The target is the HicB-like antitoxin of toxin-antitoxin system domain-containing protein from Microcystis.

Target sequence: MEQQILEYFLSFKYPISIYPEEEGGYTALIPDLDGCITQGETLEEVMINIEEARELWIETVYFSGKKEITMPSKR

Starting nanobody, numbered sequentially rather than by an antibody scheme: QVQLVESGGGLVQAGGSLRLSCAASGFTFSDYAMAWFRRAPGKEREFVAAISSSGSFTYYTDSVKGRFTISRDHAKNTVSLQMNSLRPEDTAVYYCARGDGKAVLIFEETYDYWGQGTRVTVSA

Co-folded model of the target and the binder:
Amino acid sequence: MEQQILEYFLSFKYPISIYPEEEGGYTALIPDLDGCITQGETLEEVMINIEEARELWIETVYFSGKKEITMPSKR
Amino acid sequence: QVQLVESGGGLVQAGGSLRLSCAASGFTFSDYAMAWFRRAPGKEREFVAAISSSGSFTYYTDSVKGRFTISRDHAKNTVSLQMNSLRPEDTAVYYCARGDGKAVLIFEETYDYWGQGTRVTVSA
């Protein structure tokens, strides 16, 4: 039951990788969520964007059922 | 007017190569992530490859890793997809797409403009 509830999956906390770009701005990605990548001009902006990307990734996979939602890495 | 025009599709034998090109116009090309998607007969459109606005990050669906290479040329406003070691399952219409600036790179709903597509047929 817990695993079938969207809100349960949206509560997951994932490590985030952030890379400064030489021309300015940042790229952020969530390695545990395949293809969950975004960009922003400032650190504040990219953190907002990657949180929105995490939610979109989880929602899309949850409703499609085409992939398992990967659990956050603890190690 | 934003336009994306794909070219380079065609018929090729399995194991062969093709290079797709996407000419972009009507926007500041260097501000946007770009991607290739494809639609096989009877299937939904699926993600193939993406490249960040700067070109510093690329991402590929598992089935094409090591065989396809996405690249961009800011001087020519083009995105290319070099497809090597082609297989019959790569047969599809390939679409170029522009990210909306906040793109989650594998989901088509994060791309706001699309080309008309170029057909690739890989024969056994």

Every structure and change in binding described here is a computed prediction, and none has been measured.

## Candidate 1: positions 57 and 99

Changing the binder's phenylalanine 57 to tyrosine and glycine 99 to arginine is predicted to strengthen binding to the target greatly. In CDR2, Phe57 rests against target Thr27, whereas Tyr57 also reaches Leu29 and Ile37, covering more of the target's strands. In CDR3, Gly99 has no steady contact, and Arg99 only grazes target Leu56. The broader nonpolar packing at position 57 is a plausible explanation, but the substitutions arrive together and neither can be credited alone. Both are carried into the running best.

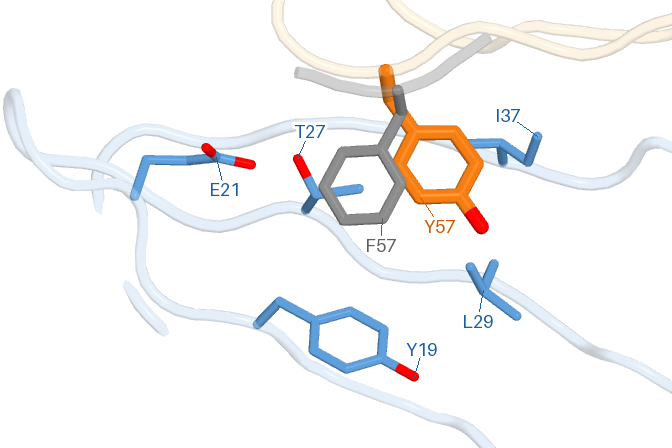
Phenylalanine 57 to tyrosine, with the old side chain gray, the new one orange, and target residues including Thr27, Leu29 and Ile37 blue. Dashes in these pictures mark polar contacts in a single prediction; some don't hold up in repeat predictions, and the text doesn't count them.

## Candidate 2: position 52

The variant with serine 52 to leucine behaves as a much improved binder in the prediction. In CDR2, Ser52 touches and hydrogen-bonds to target Gln39. Leu52 gives up that bond but lies across target Thr27, Ile37, Thr38 and Gln39. Nearby, binder Ser56 trades a hydrogen bond to target Gln39 for contact with Glu21. Covering this strand surface with a branched hydrocarbon appears to outweigh the polar bonds lost. Leu52 joins Tyr57 and Arg99 in the running best.

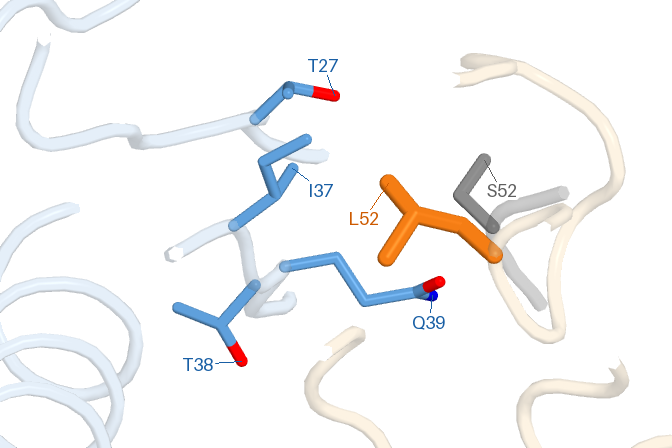
Serine 52 to leucine, beside target Thr27, Ile37, Thr38 and Gln39.

## Candidate 3: position 99

After arginine 99 is changed to tyrosine, the binder is expected to bind far more loosely. Arg99 only brushes target Leu56, yet with tyrosine there the binder cannot be placed reliably on the target. So slight a contact does not explain so large a loss. Arg99 stays.

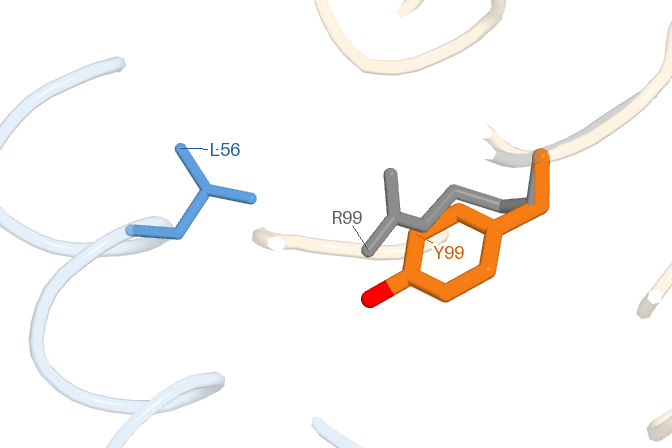
Arginine 99 to tyrosine near target Leu56, with the variant laid onto the earlier pose.

## Candidate 4: positions 52 and 57

Reverting leucine 52 to serine and tyrosine 57 to phenylalanine sharply weakens predicted binding. Ser52 recovers its hydrogen bond to target Gln39 but no longer reaches Thr27, Ile37 or Thr38. Phe57 keeps target Thr27 and loses Leu29 and Ile37. A new salt bridge between binder Lys102 and target Glu45 does not rescue the pair. The result supports the value of broad packing on the strands, though it does not isolate the contribution of Tyr57. The running best is unchanged.

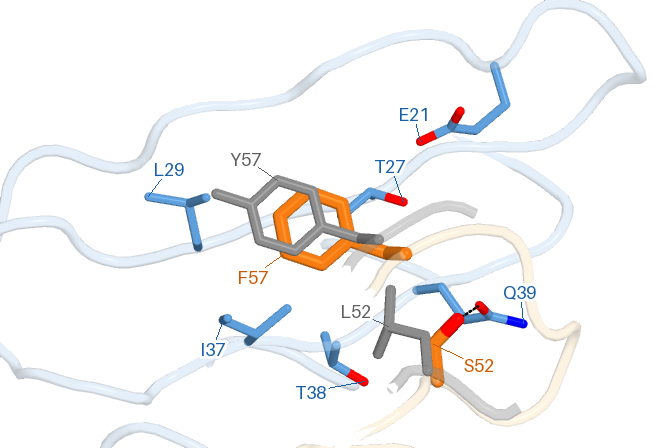
Leucine 52 to serine and tyrosine 57 to phenylalanine, with target Thr27, Leu29, Ile37 and Gln39.

## Candidate 5: position 52

The variant with leucine 52 to aspartate is modelled as a badly compromised binder. Of leucine's target partners, Asp52 keeps only Gln39, and its negative charge sits close to that of target Glu41. The pose shifts, and binder Ser53 and Ser54 lose hydrogen bonds to Gln39. Aspartate resembles leucine in shape, so the likely problem is chemical: it replaces nonpolar cover with a repelling charge. Leucine is kept.

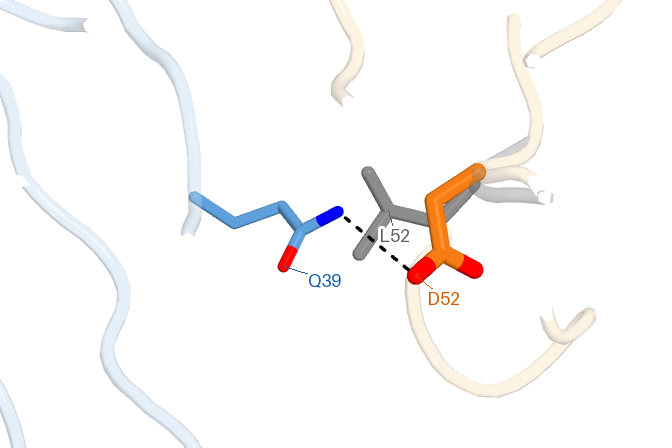
Leucine 52 to aspartate near target Gln39, with the old binder laid onto the new pose.

## Candidate 6: positions 54 and 102

After serine 54 is changed to glycine and lysine 102 to arginine, predicted binding is much looser. Ser54 hydrogen-bonds to target Gln39 through its backbone and side chain, while Gly54 scarcely meets it. In CDR3, Lys102 also leans on Gln39, but Arg102 merely skims target Glu52. Each substitution withdraws support from the same glutamine, and glycine may also make CDR2 more flexible. Their effects cannot be separated, and neither is kept.

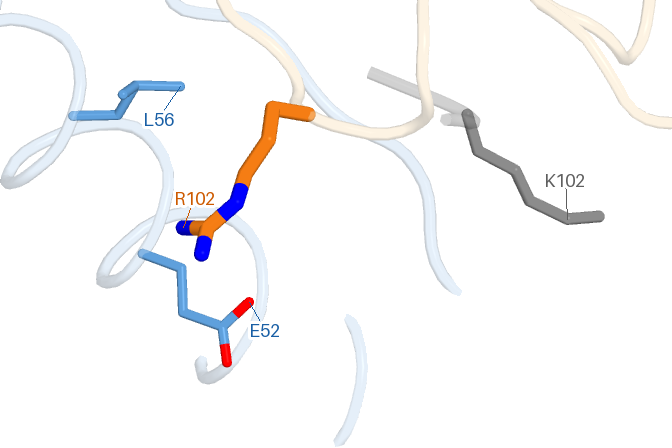
Lysine 102 to arginine near target Glu52 and Leu56, with the old binder laid onto the new pose.

## Candidate 7: positions 52 and 110

Changing leucine 52 to tyrosine and threonine 110 to leucine greatly weakens computed binding. Tyr52 retains target Thr38 and Gln39 but loses Thr27 and Ile37, and neighboring binder serines lose hydrogen bonds to Gln39. In CDR3, Thr110 meets Leu56 and Thr60 on the target helix, while Leu110 meets only Leu56. Both side chains grow yet reach less of the target, which suggests that fit matters more than bulk. The pair is set aside.

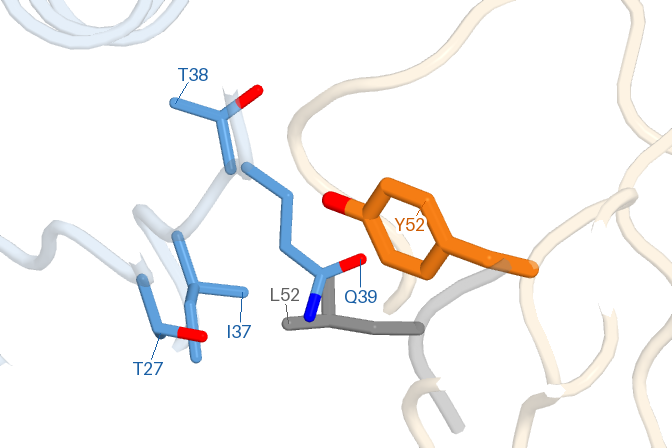
Leucine 52 to tyrosine, beside target Thr27, Ile37, Thr38 and Gln39.

## Candidate 8: position 99

The variant with arginine 99 to phenylalanine is predicted to be a far poorer binder. Where arginine grazes target Leu56, Phe99 settles against target Thr38 and Gln39 in a shifted pose. Binder Leu52 meanwhile loses those same residues and Ile37, so the new contact seems to come at the expense of an established one. As with tyrosine, an aromatic ring here may be incompatible with the existing pose. Arginine remains.

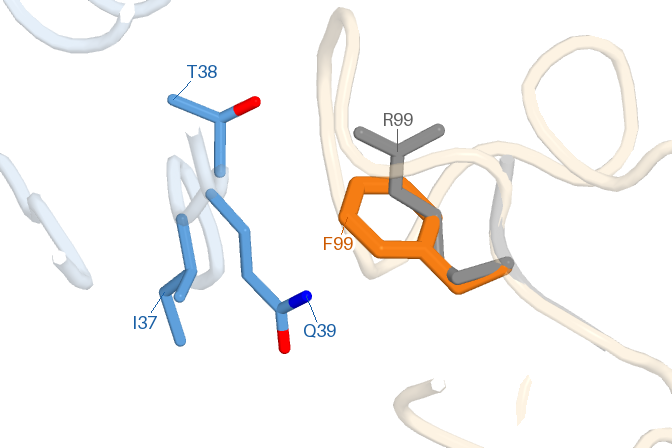
Arginine 99 to phenylalanine near target Ile37, Thr38 and Gln39, with the old binder laid onto the new pose.

## Candidate 9: position 54

After serine 54 is changed to phenylalanine, the binder is expected to hold the target much more loosely. Phe54 keeps the backbone hydrogen bond to target Gln39 and lies along Gln39, Gly40 and Glu41, but it cannot make serine's side-chain bond. Binder Leu52 also comes away from target Thr27, Ile37 and Thr38. This single substitution suggests that a small hydroxyl group suits position 54, bonding to the target while leaving the loop room to settle. Ser54 stays.

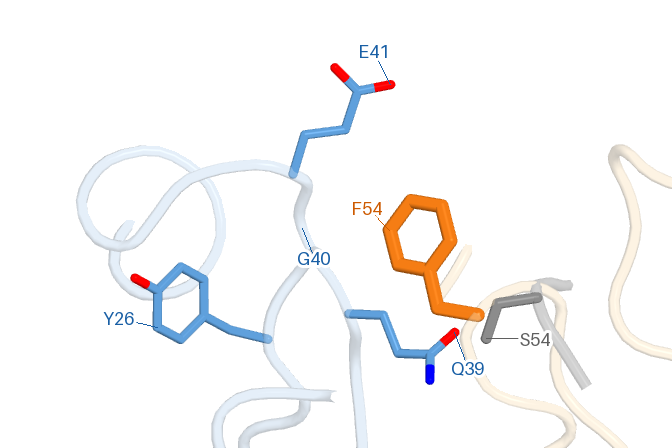
Serine 54 to phenylalanine, with target Tyr26, Gln39, Gly40 and Glu41.

## Candidate 10: positions 53 and 102

Changing serine 53 to glutamine and lysine 102 to glutamine markedly weakens modelled binding. Gln53 still offers a side-chain hydrogen bond to target Gln39 but lacks the backbone bond of Ser53. Gln102 exchanges lysine's packing on Gln39 for glancing contact with target Thr38 and Asn49. Binder Val104 gains contact with the target helix, while Leu52 loses part of the strands. Keeping a side chain polar is apparently not enough to preserve this geometry, and neither substitution is retained.

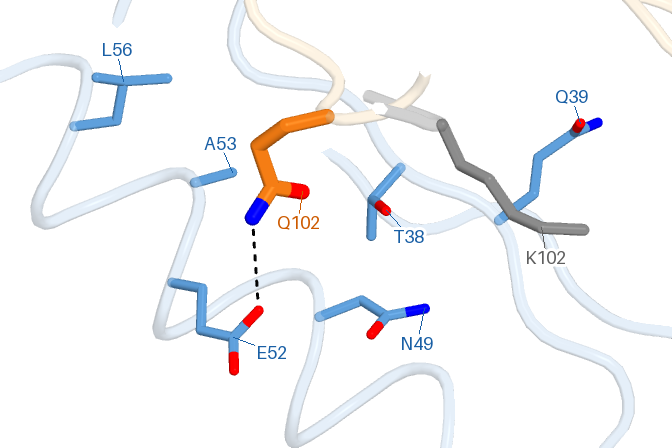
Lysine 102 to glutamine, among target residues including Thr38, Gln39 and Asn49.

## Candidate 11: positions 54 and 104

The variant with serine 54 to glutamate and valine 104 to leucine behaves as a severely compromised binder in the prediction. Glu54 keeps the backbone bond to target Gln39, loses the side-chain bond, and brings a like charge near target Glu41. In CDR3, Leu104 does what valine does, touching target Ile37 and pairing with its backbone. The contacts point toward the glutamate as the cause, although this candidate does not isolate it. Both are dropped.

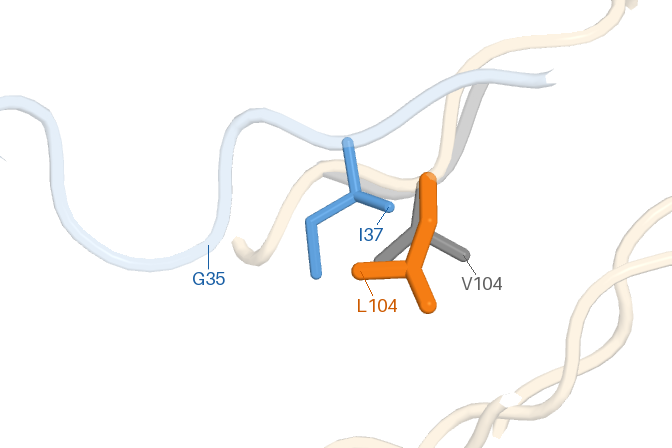
Valine 104 to leucine, beside target Gly35 and Ile37.

## Candidate 12: position 56

After serine 56 is changed to valine, the binder is predicted to bind about as before. Either side chain at this CDR2 position rests against target Glu21, and no contacts change elsewhere. The serine hydroxyl therefore seems dispensable here, in contrast to position 54, where it bonds to the target. With no clear gain from valine, the running best keeps Ser56.

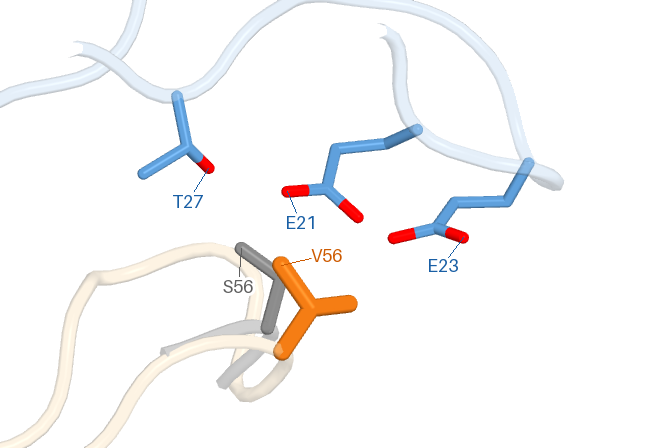
Serine 56 to valine, with target Glu21, Glu23 and Thr27.

## Candidate 13: positions 53 and 105

Changing serine 53 to isoleucine and leucine 105 to isoleucine is computed to weaken binding greatly. Ile53 loses serine's hydrogen bonds to target Gln39 and hardly reaches it. In CDR3, Leu105 nestles against target Cys36, Leu56 and Trp57, while Ile105 exchanges Leu56 for Ala53. Binder Ile106 gains a backbone bond to target Gly35, without offsetting the damage. The lost polar bonds may matter most, but the altered branching at position 105 could also contribute. Neither substitution goes forward.

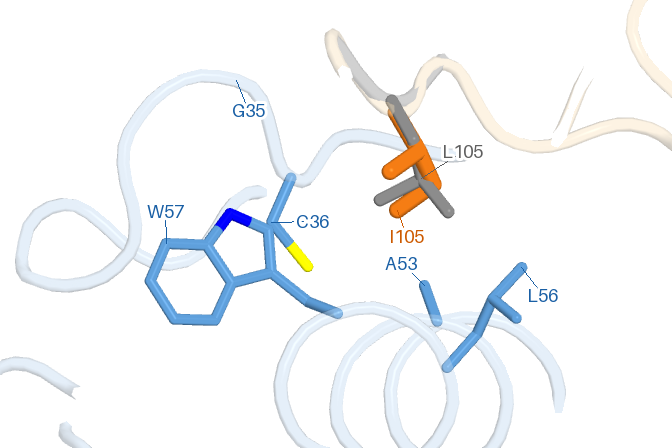
Leucine 105 to isoleucine, with target Cys36, Ala53, Leu56 and Trp57.

## Candidate 14: position 52

The variant with leucine 52 to lysine is modelled as a much weaker binder. Lys52 touches only target Gln39, leaving Thr27, Ile37 and Thr38, and binder Ser53 and Ser54 lose hydrogen bonds to that glutamine. Since a positive charge fares poorly just as a negative one does, repulsion from target Glu41 cannot be the whole story at this position. Serine, aspartate, tyrosine and lysine all miss target Thr27 and Ile37, suggesting that leucine's nonpolar fit is what counts. Leu52 stays.

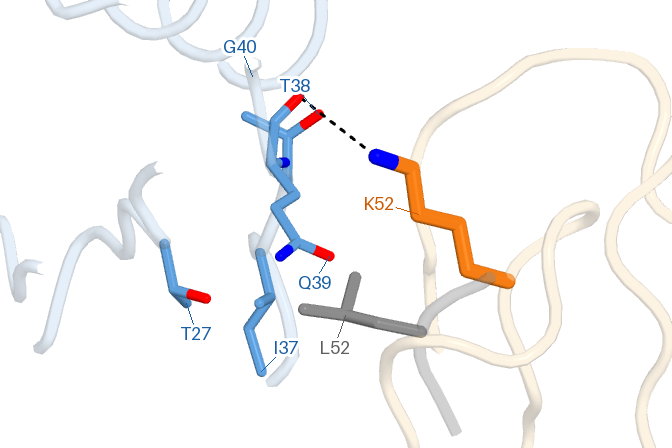
Leucine 52 to lysine, beside target Thr27, Ile37, Thr38 and Gln39.

## Candidate 15: positions 105 and 107

After leucine 105 is changed to tryptophan and phenylalanine 107 to threonine, expected binding is far looser. In the running best, Leu105 meets target Cys36, Leu56 and Trp57, and Phe107 covers target Trp57, Thr60, Val61 and Lys67. The variant has no trustworthy pose, so its contacts are unknown. Tryptophan might crowd this largely hydrophobic patch while threonine covers too little of it, but that is conjecture. The original residues remain.

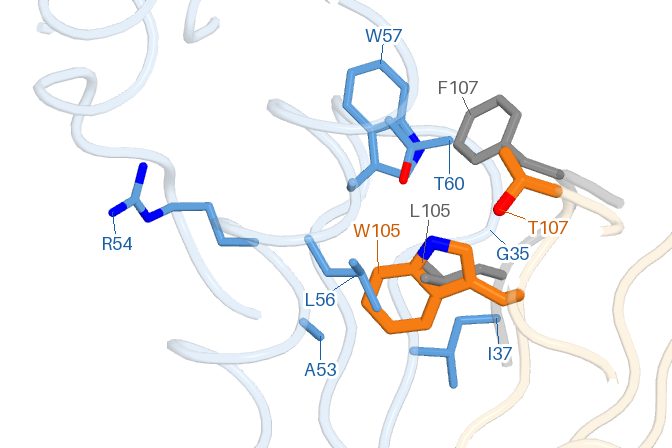
Leucine 105 to tryptophan and phenylalanine 107 to threonine, with target residues including Leu56, Trp57 and Thr60.

## Candidate 16: positions 106 and 107

Changing isoleucine 106 to arginine and phenylalanine 107 to leucine strongly weakens predicted binding. Ile106 simply touches target Asp34, whereas Arg106 adds a salt bridge to it and a backbone bond to Gly35. Leu107 keeps target Trp57, Thr60 and Val61 but loses Lys67. These local changes do not readily explain the outcome. Losses farther away may contribute: the salt bridge from binder framework Glu44 to target Lys66, the contact of binder Leu52 with target Thr27, and the backbone bond of binder Ser53 to target Gln39. The running best stands.

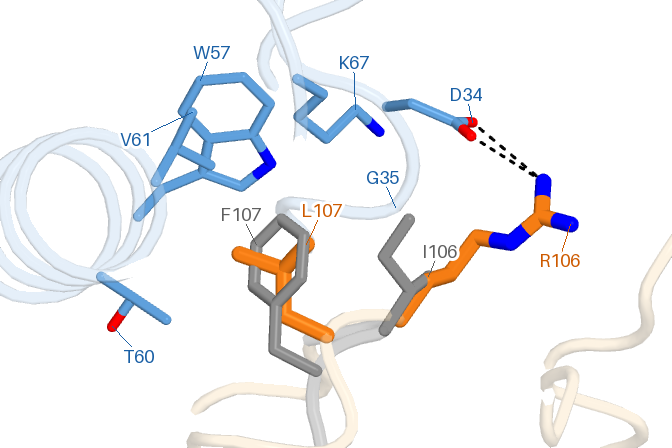
Isoleucine 106 to arginine and phenylalanine 107 to leucine, with target Asp34, Gly35, Trp57 and Lys67.

## Candidate 17: positions 105 and 110

The variant with leucine 105 to valine and threonine 110 to histidine is computed to be a greatly compromised binder. Val105 loses target Cys36, Leu56 and Trp57 and only brushes Gly35. His110 keeps target Leu56 but not Thr60, and contacts from binder Leu52 and Ser53 also fall away. Valine may be too short for leucine's site and, like isoleucine, branches close to the backbone, though histidine could share the blame. Neither is kept.

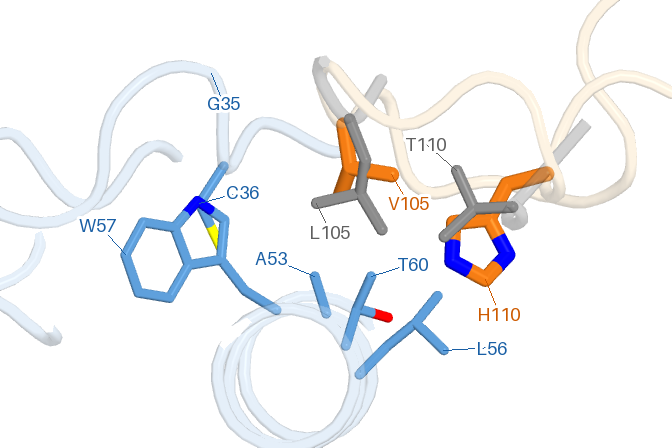
Leucine 105 to valine and threonine 110 to histidine, with target Gly35, Cys36, Leu56, Trp57 and Thr60.

## Candidate 18: positions 54 and 107

After serine 54 is changed to leucine and phenylalanine 107 to aspartate, the binder is predicted to bind much more loosely. Leu54 retains the backbone bond to target Gln39 but replaces the side-chain bond with packing. Asp107 keeps target Thr60 and forms a salt bridge with Lys67, while abandoning Trp57 and Val61. A charge pair probably repays little of the lost aromatic cover, although the change at position 54 is also suspect. Both are discarded.

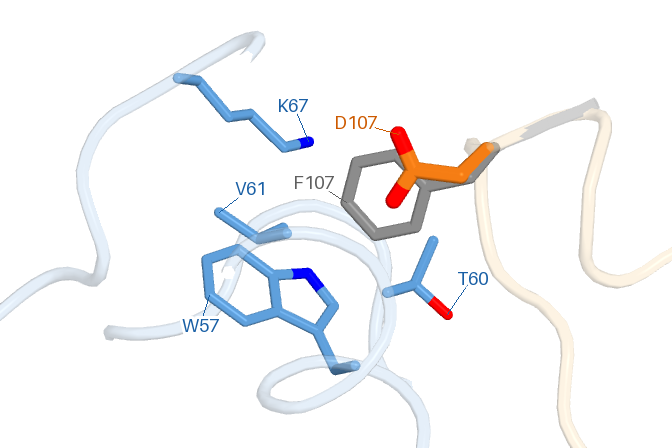
Phenylalanine 107 to aspartate, with target Trp57, Thr60, Val61 and Lys67.

## What this target wants from a binder

The best design overall is candidate 2, which carries serine 52 to leucine, phenylalanine 57 to tyrosine and glycine 99 to arginine. It is predicted to bind far better than the starting nanobody, and its interface is modelled with confidence.

Final sequence: QVQLVESGGGLVQAGGSLRLSCAASGFTFSDYAMAWFRRAPGKEREFVAAILSSGSYTYYTDSVKGRFTISRDHAKNTVSLQMNSLRPEDTAVYYCARRDGKAVLIFEETYDYWGQGTRVTVSA

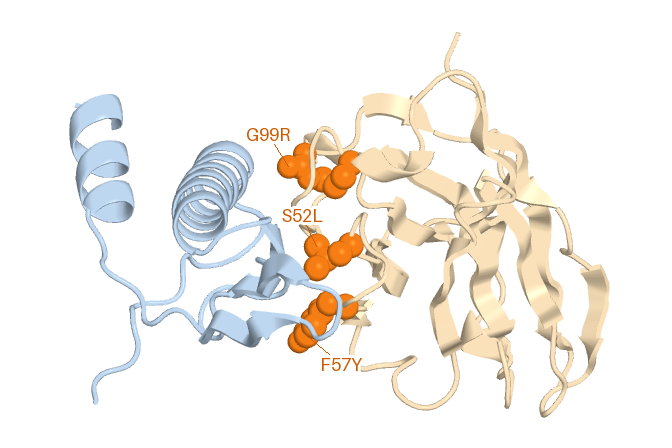
The whole final complex, with the target pale blue, the binder pale orange and the side chains that differ from the start as orange spheres.

On the target's strands, the predictions favor nonpolar cover beside small hydrogen-bonding groups. Binder Leu52, the best-supported choice, spans target Thr27 and Ile37 through Gln39, and binder Tyr57 extends the cover to target Leu29. Binder Ser53 and Ser54 bond to target Gln39, while binder Tyr59 bonds to target Asp34. Binder position 56 accepts either serine or valine.

In CDR3, the favored design pairs the backbone of Val104 with target Ile37 and sets hydrophobic Leu105 and aromatic Phe107 against target Trp57, with binder Thr110 alongside on the helix. The evidence for these positions comes from paired substitutions and is less specific. At binder position 99, arginine is preferred to tyrosine or phenylalanine despite making little contact.

The predictions disfavor charge at binder position 52, bulk or loss of the hydroxyl at 53 and 54, and reduced hydrophobic cover at 105 and 107. They also disfavor substitutions that gain a salt bridge or a local contact while disturbing Leu52 and the hydrogen bonds around target Gln39.